The target is a DUF317 domain-containing protein from Streptomycetaceae.

Target sequence: MTWASWTTRGVYSGHGGVLTEEVGPLSGDLTVHTTWADDTAQITVQYTDAADWFTMSGSPVPCSSEEESRSLHEAVVNAVRRGSAATVPAACLEPDRPAGESAAE

Starting minibinder: SKRTVTVKVESSSGTKTFLVEIDDGRVEPIEEDGVKIYLENNNLVIKVVDNGREHIPRPPAKSVDKVVIYVQ

Structure prediction before any mutation:
Amino acid sequence: MTWASWTTRGVYSGHGGVLTEEVGPLSGDLTVHTTWADDTAQITVQYTDAADWFTMSGSPVPCSSEEESRSLHEAVVNAVRRGSAATVPAACLEPDRPAGESAAE
Amino acid sequence: SKRTVTVKVESSSGTKTFLVEIDDGRVEPIEEDGVKIYLENNNLVIKVVDNGREHIPRPPAKSVDKVVIYVQ
């Protein structure tokens, strides 16, 4: 029953912003909030100091530890800065099966 | 019933740890070094001010044993 949160204010999005479930793209001065509990991370964004929070597309994601959720939050903030309708990075590490082909198994 | 929640706050001013006792649905408010902790509507309200910026996480008080808060 560990609960963790990461908040980064003043994240200026890149061109194309971030994709959200409720309203599509957001761009500008954004606050990024990552909440971790129960092996799950949830990522929301708002225009900084606004009242409404929006679900970043790709959220929620599996996240097995507090340390992974820290790495995930940092990856999300960097994705927001890049923009281009950013979605939640799949993981802080690359998937096991790169190269576009699942292993034979 | 009485139980303790560990609250760890990491901010630009360093790491602080608070032991918050929840006694039969009550919490003695804590206010120290830019951190204010109190109970509201079954949530543990943790107000953190860091570099003049305010963050207010609200974990559910009944289900948590440890809360870790990172602000930047």
């Amino acid at each position: 029953m560990t609960w963790a949160s990461w908040t980064t204010r003043g994240v200026y999005s890149g061109h194309g912003g971030v994709l959200t479930e409720e309203v599509g793209p957001l761009s500008g001065d954004l606050t990024v909030h990552t909440t971790w509990a129960d092996d799950t991370a949830q990522i929301t964004v708002q225009y900084t100091d606004a009242a409404d929070w929006f679900t970043m597309s790709g959220s929620p994601v599996p996240c097995s530890s507090e340390e992974e959720s820290r790495s995930l939050h940092e990856a999300v903030v960097n994705a927001v800065r890049r923009g281009s309708a950013a979605t939640v990075p799949a993981a802080c590490l690359e998937p096991d099966r790169p190269a576009g082909e699942s292993a034979a198994e | 019933s009485k139980r303790t929640v560990t609250v760890k706050v990491e901010s630009s001013s360093g790491t602080k740890t608070f032991l918050v006792e929840i006694d039969d649905g009550r919490v003695e408010p804590i206010e120290e070094d830019g951190v204010k902790i109190y109970l509201e509507n079954n949530n543990l309200v943790i107000k953190v001010v860091d570099n003049g910026r305010e963050h207010i996480p609200r974990p559910p008080a009944k289900s948590v044993d440890k809360v870790v808060i990172y602000v930047q």

Every structure and binding outcome described here was predicted by computation, and none was measured.

The first round changed the binder's last strand with I69Y and Q72E. I69 had grazed the target's S5, while Q72 had paired its backbone with target T7 and R9 and hydrogen-bonded to T8. Predicted binding was greatly diminished, and the starting design remained the parent, the best design so far. No reliable complex emerged, so neither the added bulk nor the new charge could be singled out.

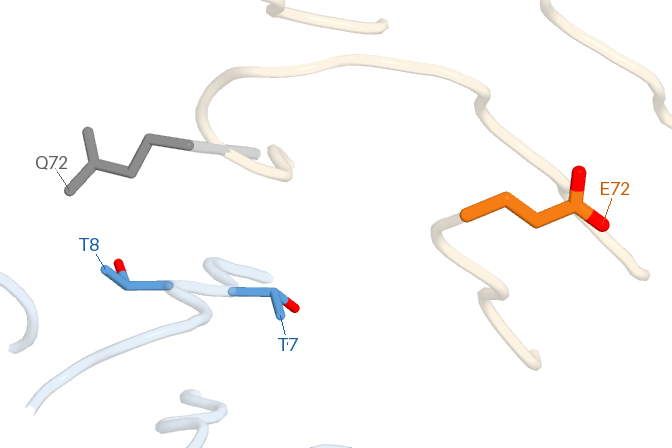
Q72E laid onto the parent's pose near target T7 and T8, with the old side chain gray, the new one orange and target residues blue. Here and below, any dashes link polar atoms that lie close in one sampled model; the text goes by what most predictions agree on, which may be fewer bonds.

Round two made the loop changes P59L and S63W. P59 had rested against the target's W3, and S63 had brushed its M1. Introducing the pair decreased predicted affinity. L59 still met W3, and W63 gained packing and a backbone hydrogen bond with M1, but the binder's Q72 lost its bond to target T8. The gain at one end of the interface may have been paid for at the other.

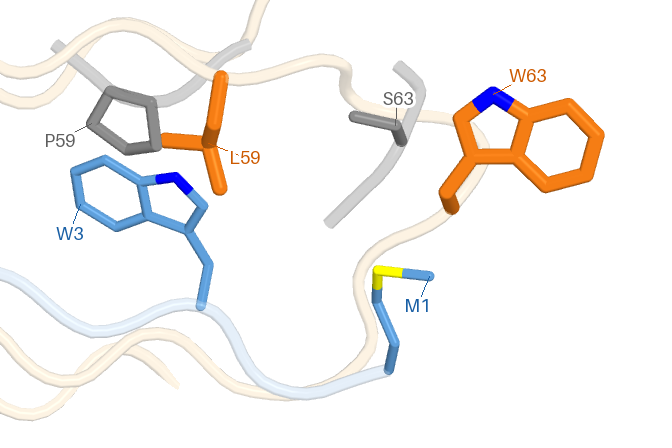
S63W and P59L with target M1 and W3.

H55N and P59A came next, replacing a histidine that lightly touched target S5, T7 and H33 and the proline against W3. The variant was predicted to roughly preserve affinity and was not kept. N55 only grazed T7, while A59 stayed on W3, joined by the binder's P60 and I69. Neighbors perhaps compensated for the smaller side chains.

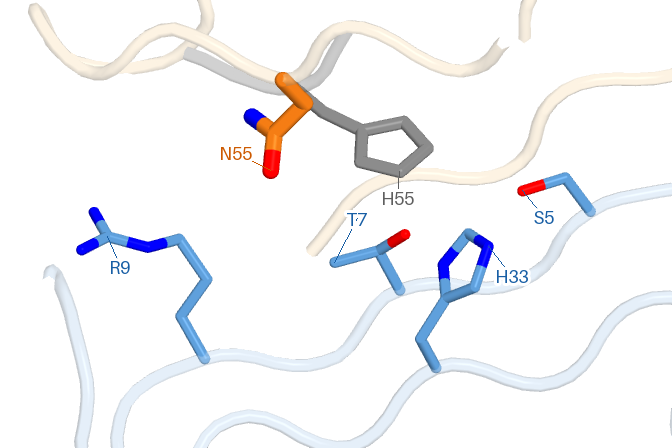
H55N with target S5, T7, R9 and H33.

In round four, E10L and E54M removed two acidic residues. The binder's E10 had just reached the target's R70, and E54 had no consistent contact. Modelled binding weakened sharply, leaving no dependable pose. Losing an attraction to the arginine was one possible cause, and disturbing the binder's own fold was another.

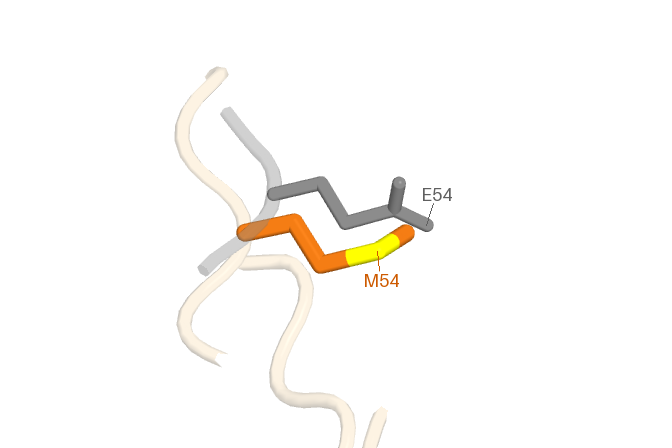
E54M laid onto the parent's pose, with no target residue near enough to draw.

Round five examined V71N alone, at a valine in marginal contact with target T7. Predicted binding was severely diminished, and the binder could not be placed with confidence. Valine favors a β-strand far more than asparagine does, so the change may have loosened the strand that paired with the target.

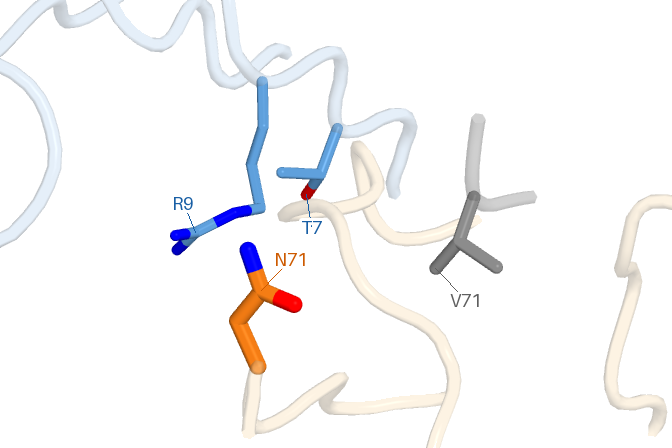
V71N laid onto the parent's pose near target T7 and R9.

V68E and Y70P followed in the same strand. V68 had paired with target W3 and S5 and leaned on E66, while Y70 had paired with S5 and T7 and lain against W6. Introducing them greatly decreased predicted affinity, and no credible pose remained. Either could have been responsible, since proline lacks the backbone NH needed for pairing and E68 would have faced another glutamate.

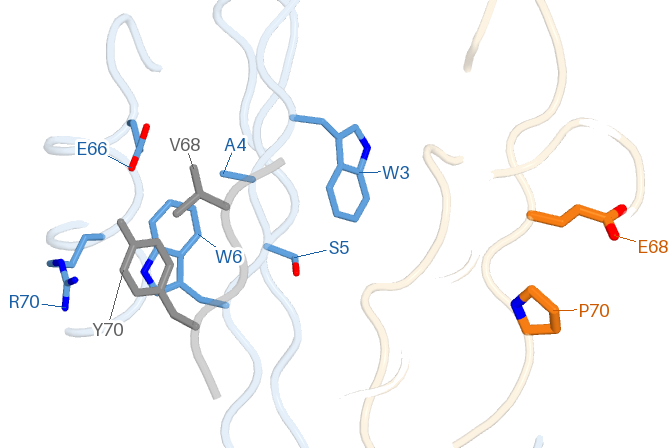
Y70P and V68E laid onto the parent's pose near target W3, S5, W6, E66 and R70.

Round seven combined P59L, at the proline against target W3, with I69Q, at the isoleucine grazing S5. The pair was predicted to leave affinity about level, and the parent stood. L59 retained W3, Q69 brushed W3 and S5, and the binder's H55 settled against target H33 and W53. Leucine was apparently tolerable at 59, which cast suspicion on S63W in round two.

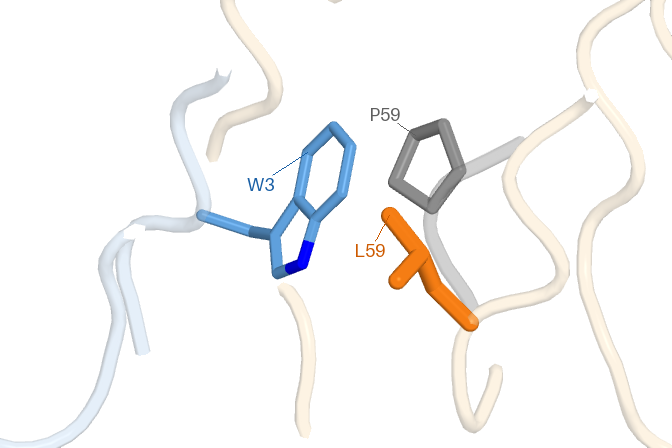
P59L with target W3.

Round eight made E10Q and P60A, at residues that had only skimmed the target's R70 and W3, respectively. Modelled binding became far weaker, without a trustworthy pose. This was the second loss involving the charge at binder position 10, although a loop relieved of proline's rigidity could also have explained it.

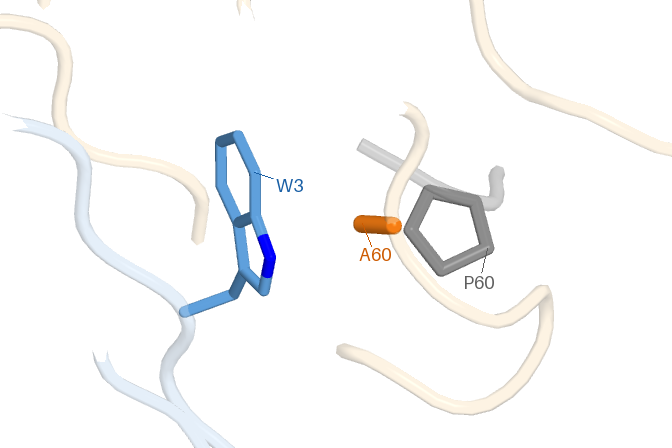
P60A with target W3.

Round nine examined I69Q with Y70L, altering the light touch on target S5 and the ring against W6. Predicted binding was greatly diminished, and no convincing complex formed. Because I69Q had been tolerated in round seven, the branched leucine was the likelier cause, perhaps fitting poorly beside W6.

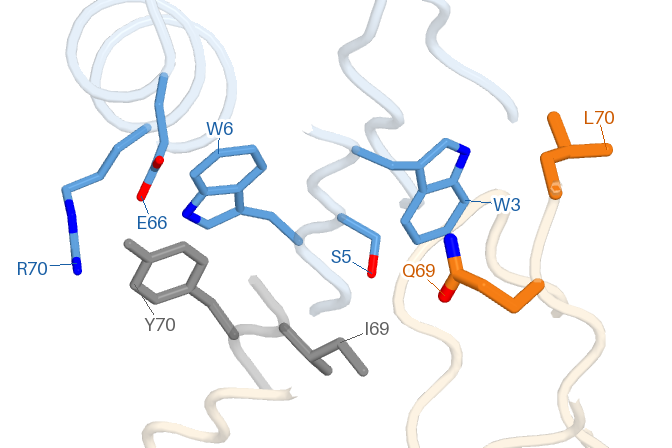
Y70L and I69Q laid onto the parent's pose near target W3, S5, W6, E66 and R70.

S11T and P57M were made in round ten. S11 had no lasting target contact, and P57, in the binder's sixth strand, had rested on target W3. Introducing them increased predicted affinity, and the variant became the parent. T11 stayed clear of the target, whereas M57 reached both W3 and H33. A flexible, nonpolar methionine plausibly covered these rings better, though the two changes were not separated.

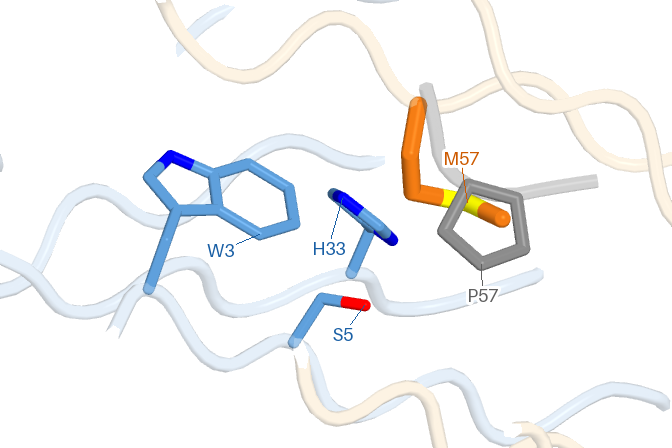
P57M with target W3, S5 and H33.

Round eleven made H55D and P59Y, where the histidine had grazed target T7 and the proline had met W3. Compared with the new parent, the pair was predicted to reduce affinity drastically, with no reliable pose. Tyrosine may have been too large for a site that had accepted alanine and leucine, or aspartate may have destabilized its strand.

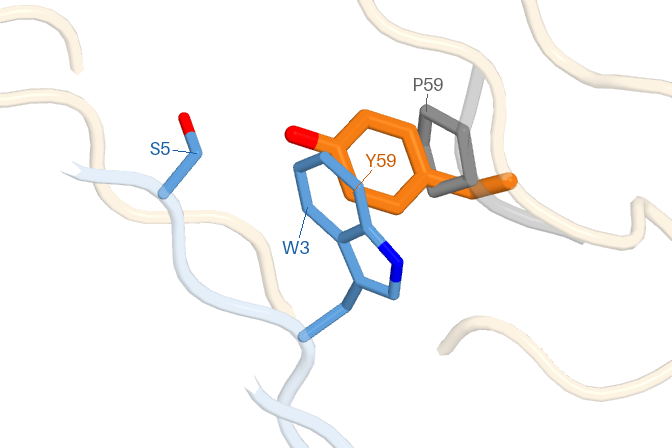
P59Y laid onto the parent's pose near target W3 and S5.

M57W and K66R came next. M57 had lain on target W3 and H33, and the binder's K66 had paired with the backbone of M1 and W3 while touching T2. The changes weakened modelled binding. Yet W57 added packing and a hydrogen bond with S5, and R66 formed a salt bridge with the target's E66. These contacts did not explain the loss.

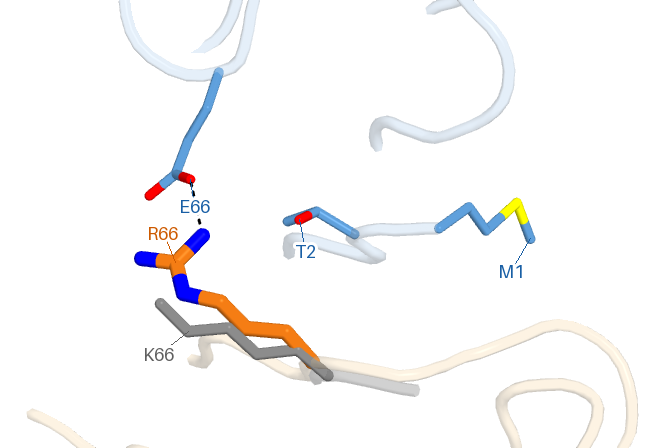
K66R with target M1, T2 and E66.

Round thirteen examined N43L and H55N. N43 had made no regular target contact, and H55 had brushed target T7. Predicted binding was enhanced, and both changes were carried forward. L43 remained off the interface and N55 only grazed T7 and R9, but the binder's V68 now packed against target A4 and W6. The benefit was probably indirect, perhaps a better-seated strand, and could not be assigned to either change.

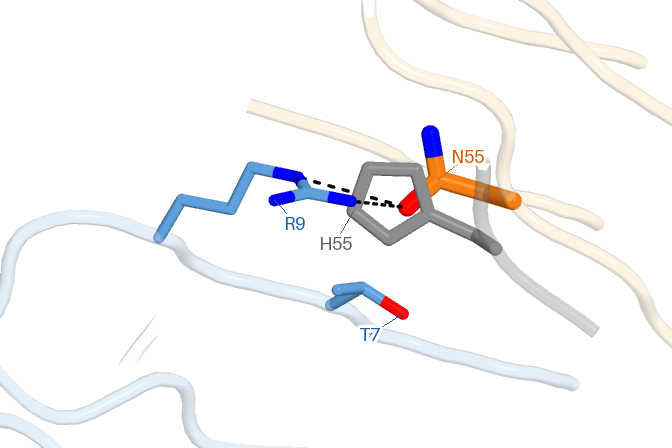
H55N with target T7 and R9.

In round fourteen, K66H and V71Y replaced a lysine that by now formed a salt bridge with the target's E66 and a valine that skimmed T7. Introducing them decreased predicted affinity steeply. H66 kept the backbone pairing but lost the bridge, while Y71 lay against T7 and R9, and the binder's N55 gained a hydrogen bond to T7. The missing charge or the bulkier ring presumably outweighed these additions.

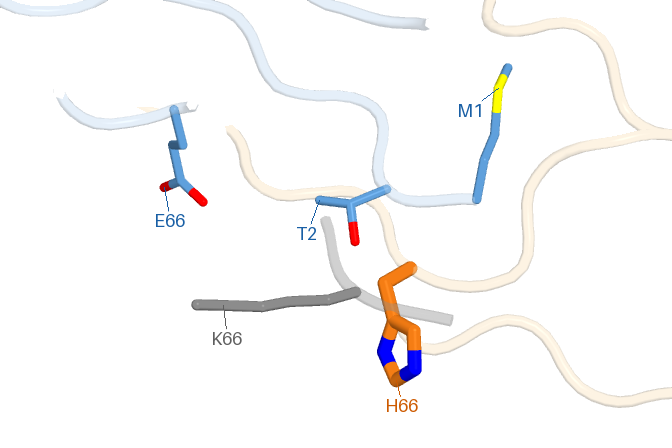
K66H with target M1, T2 and E66.

Round fifteen made Y70A alone, removing the ring that lay on target W6 from a residue paired with S5 and T7. The change was predicted to enhance affinity and entered the parent. A70 kept both the pairing and the W6 contact. The binder's Q72 recovered its hydrogen bond to target T8, although V68 left A4. A methyl group seemed to let the strands settle together more easily, consistent with the earlier suspicion of leucine here.

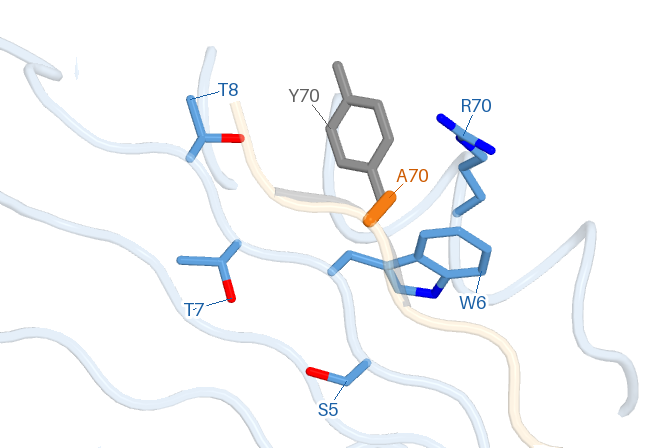
Y70A with target S5, W6, T7, T8 and R70.

M57L and V68I followed. M57 had rested on target W3, and V68 had paired with W3 and S5 while touching W6 and E66. Modelled binding was essentially unchanged, so the parent was retained. L57 reached S5 as well as W3, and I68 reproduced the valine's contacts, but the binder's K66 lost its salt bridge. Similar nonpolar side chains appeared acceptable at both sites.

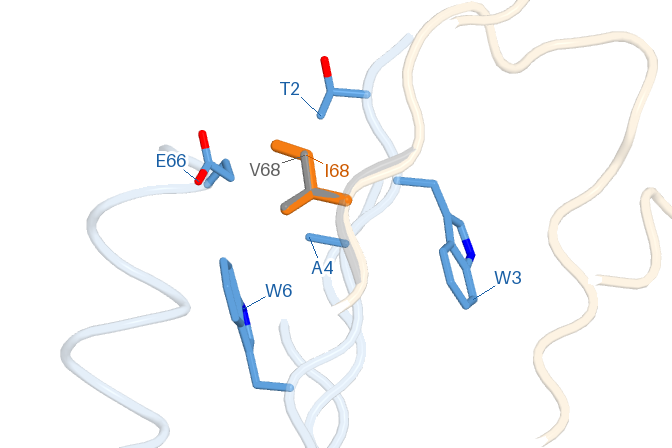
V68I with target T2, W3, A4, W6 and E66.

Round seventeen examined M57P and A70Y, restoring the starting residues at the contacts with target W3 and W6. Predicted binding was diminished. Both contacts persisted, but the binder's Q72 again lost its bond to target T8. That bond had returned when the tyrosine was removed, suggesting that the ring disturbed the end of the strand, though the proline may have contributed.

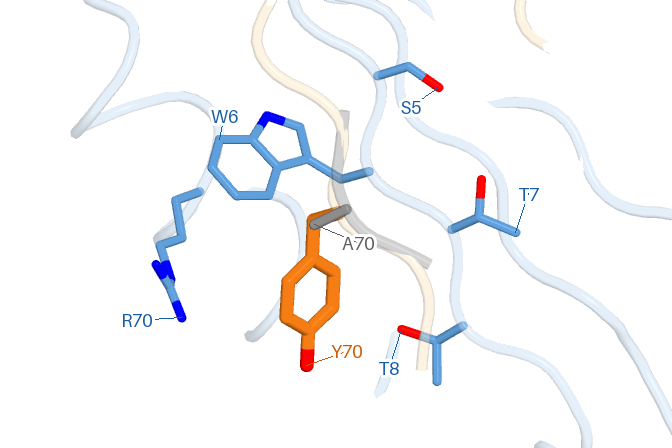
A70Y with target S5, W6, T7, T8 and R70.

Round eighteen made V67L, at a binder valine lying against target W3. Introducing it greatly decreased predicted affinity. L67 still touched W3, but the binder's R53 lost its packing against target D49, and S63 lost a backbone bond to M1. The longer side chain, without valine's β-branch, probably shifted the binder enough to disturb both sites.

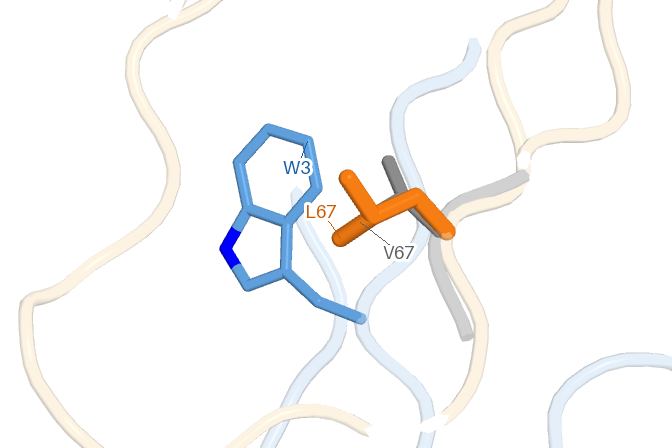
V67L with target W3.

The best design was therefore that of round fifteen, carrying S11T, N43L, H55N, P57M and Y70A. It was predicted to bind far better than the start, with a confidently modelled interface.

Final sequence: SKRTVTVKVETSSGTKTFLVEIDDGRVEPIEEDGVKIYLENNLLVIKVVDNGRENIMRPPAKSVDKVVIAVQ

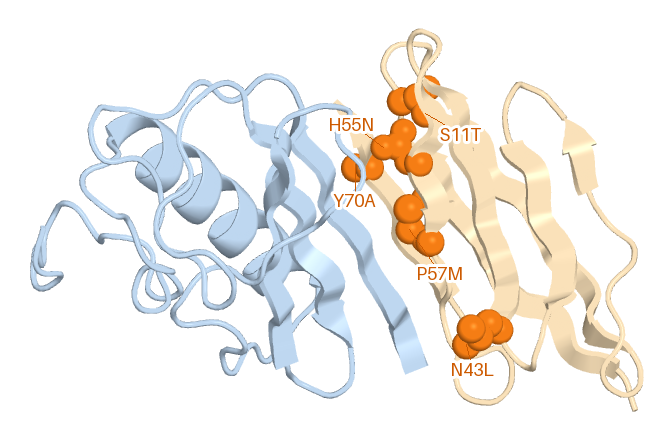
The final complex, with the target pale blue, the binder pale orange and side chains that differ from the start as orange spheres.

For this target, the predictions favored strand pairing, with binder residues 66, 68, 70 and 72 running along the target backbone from M1 to R9. That strand did best with valine at 67 and 71, valine or isoleucine at 68, alanine at 70 against target W6, and glutamine at 72 bonding to T8. The target's W3 suited modest nonpolar side chains, with methionine or leucine at binder position 57 and proline, alanine or leucine at 59. Around these, the binder's E10, R53 and K66 formed salt bridges with the target's R70, D49 and E66, respectively.

The predictions argued against lengthening V67 or placing a residue poorly suited to strands at 70 or 71. Variants that added a large aromatic ring or removed the charge at binder position 10 or 66 also fared worse, although always alongside a second change. Extra contacts were no guarantee of better predicted binding, and a close fit of the paired strands seemed to matter more.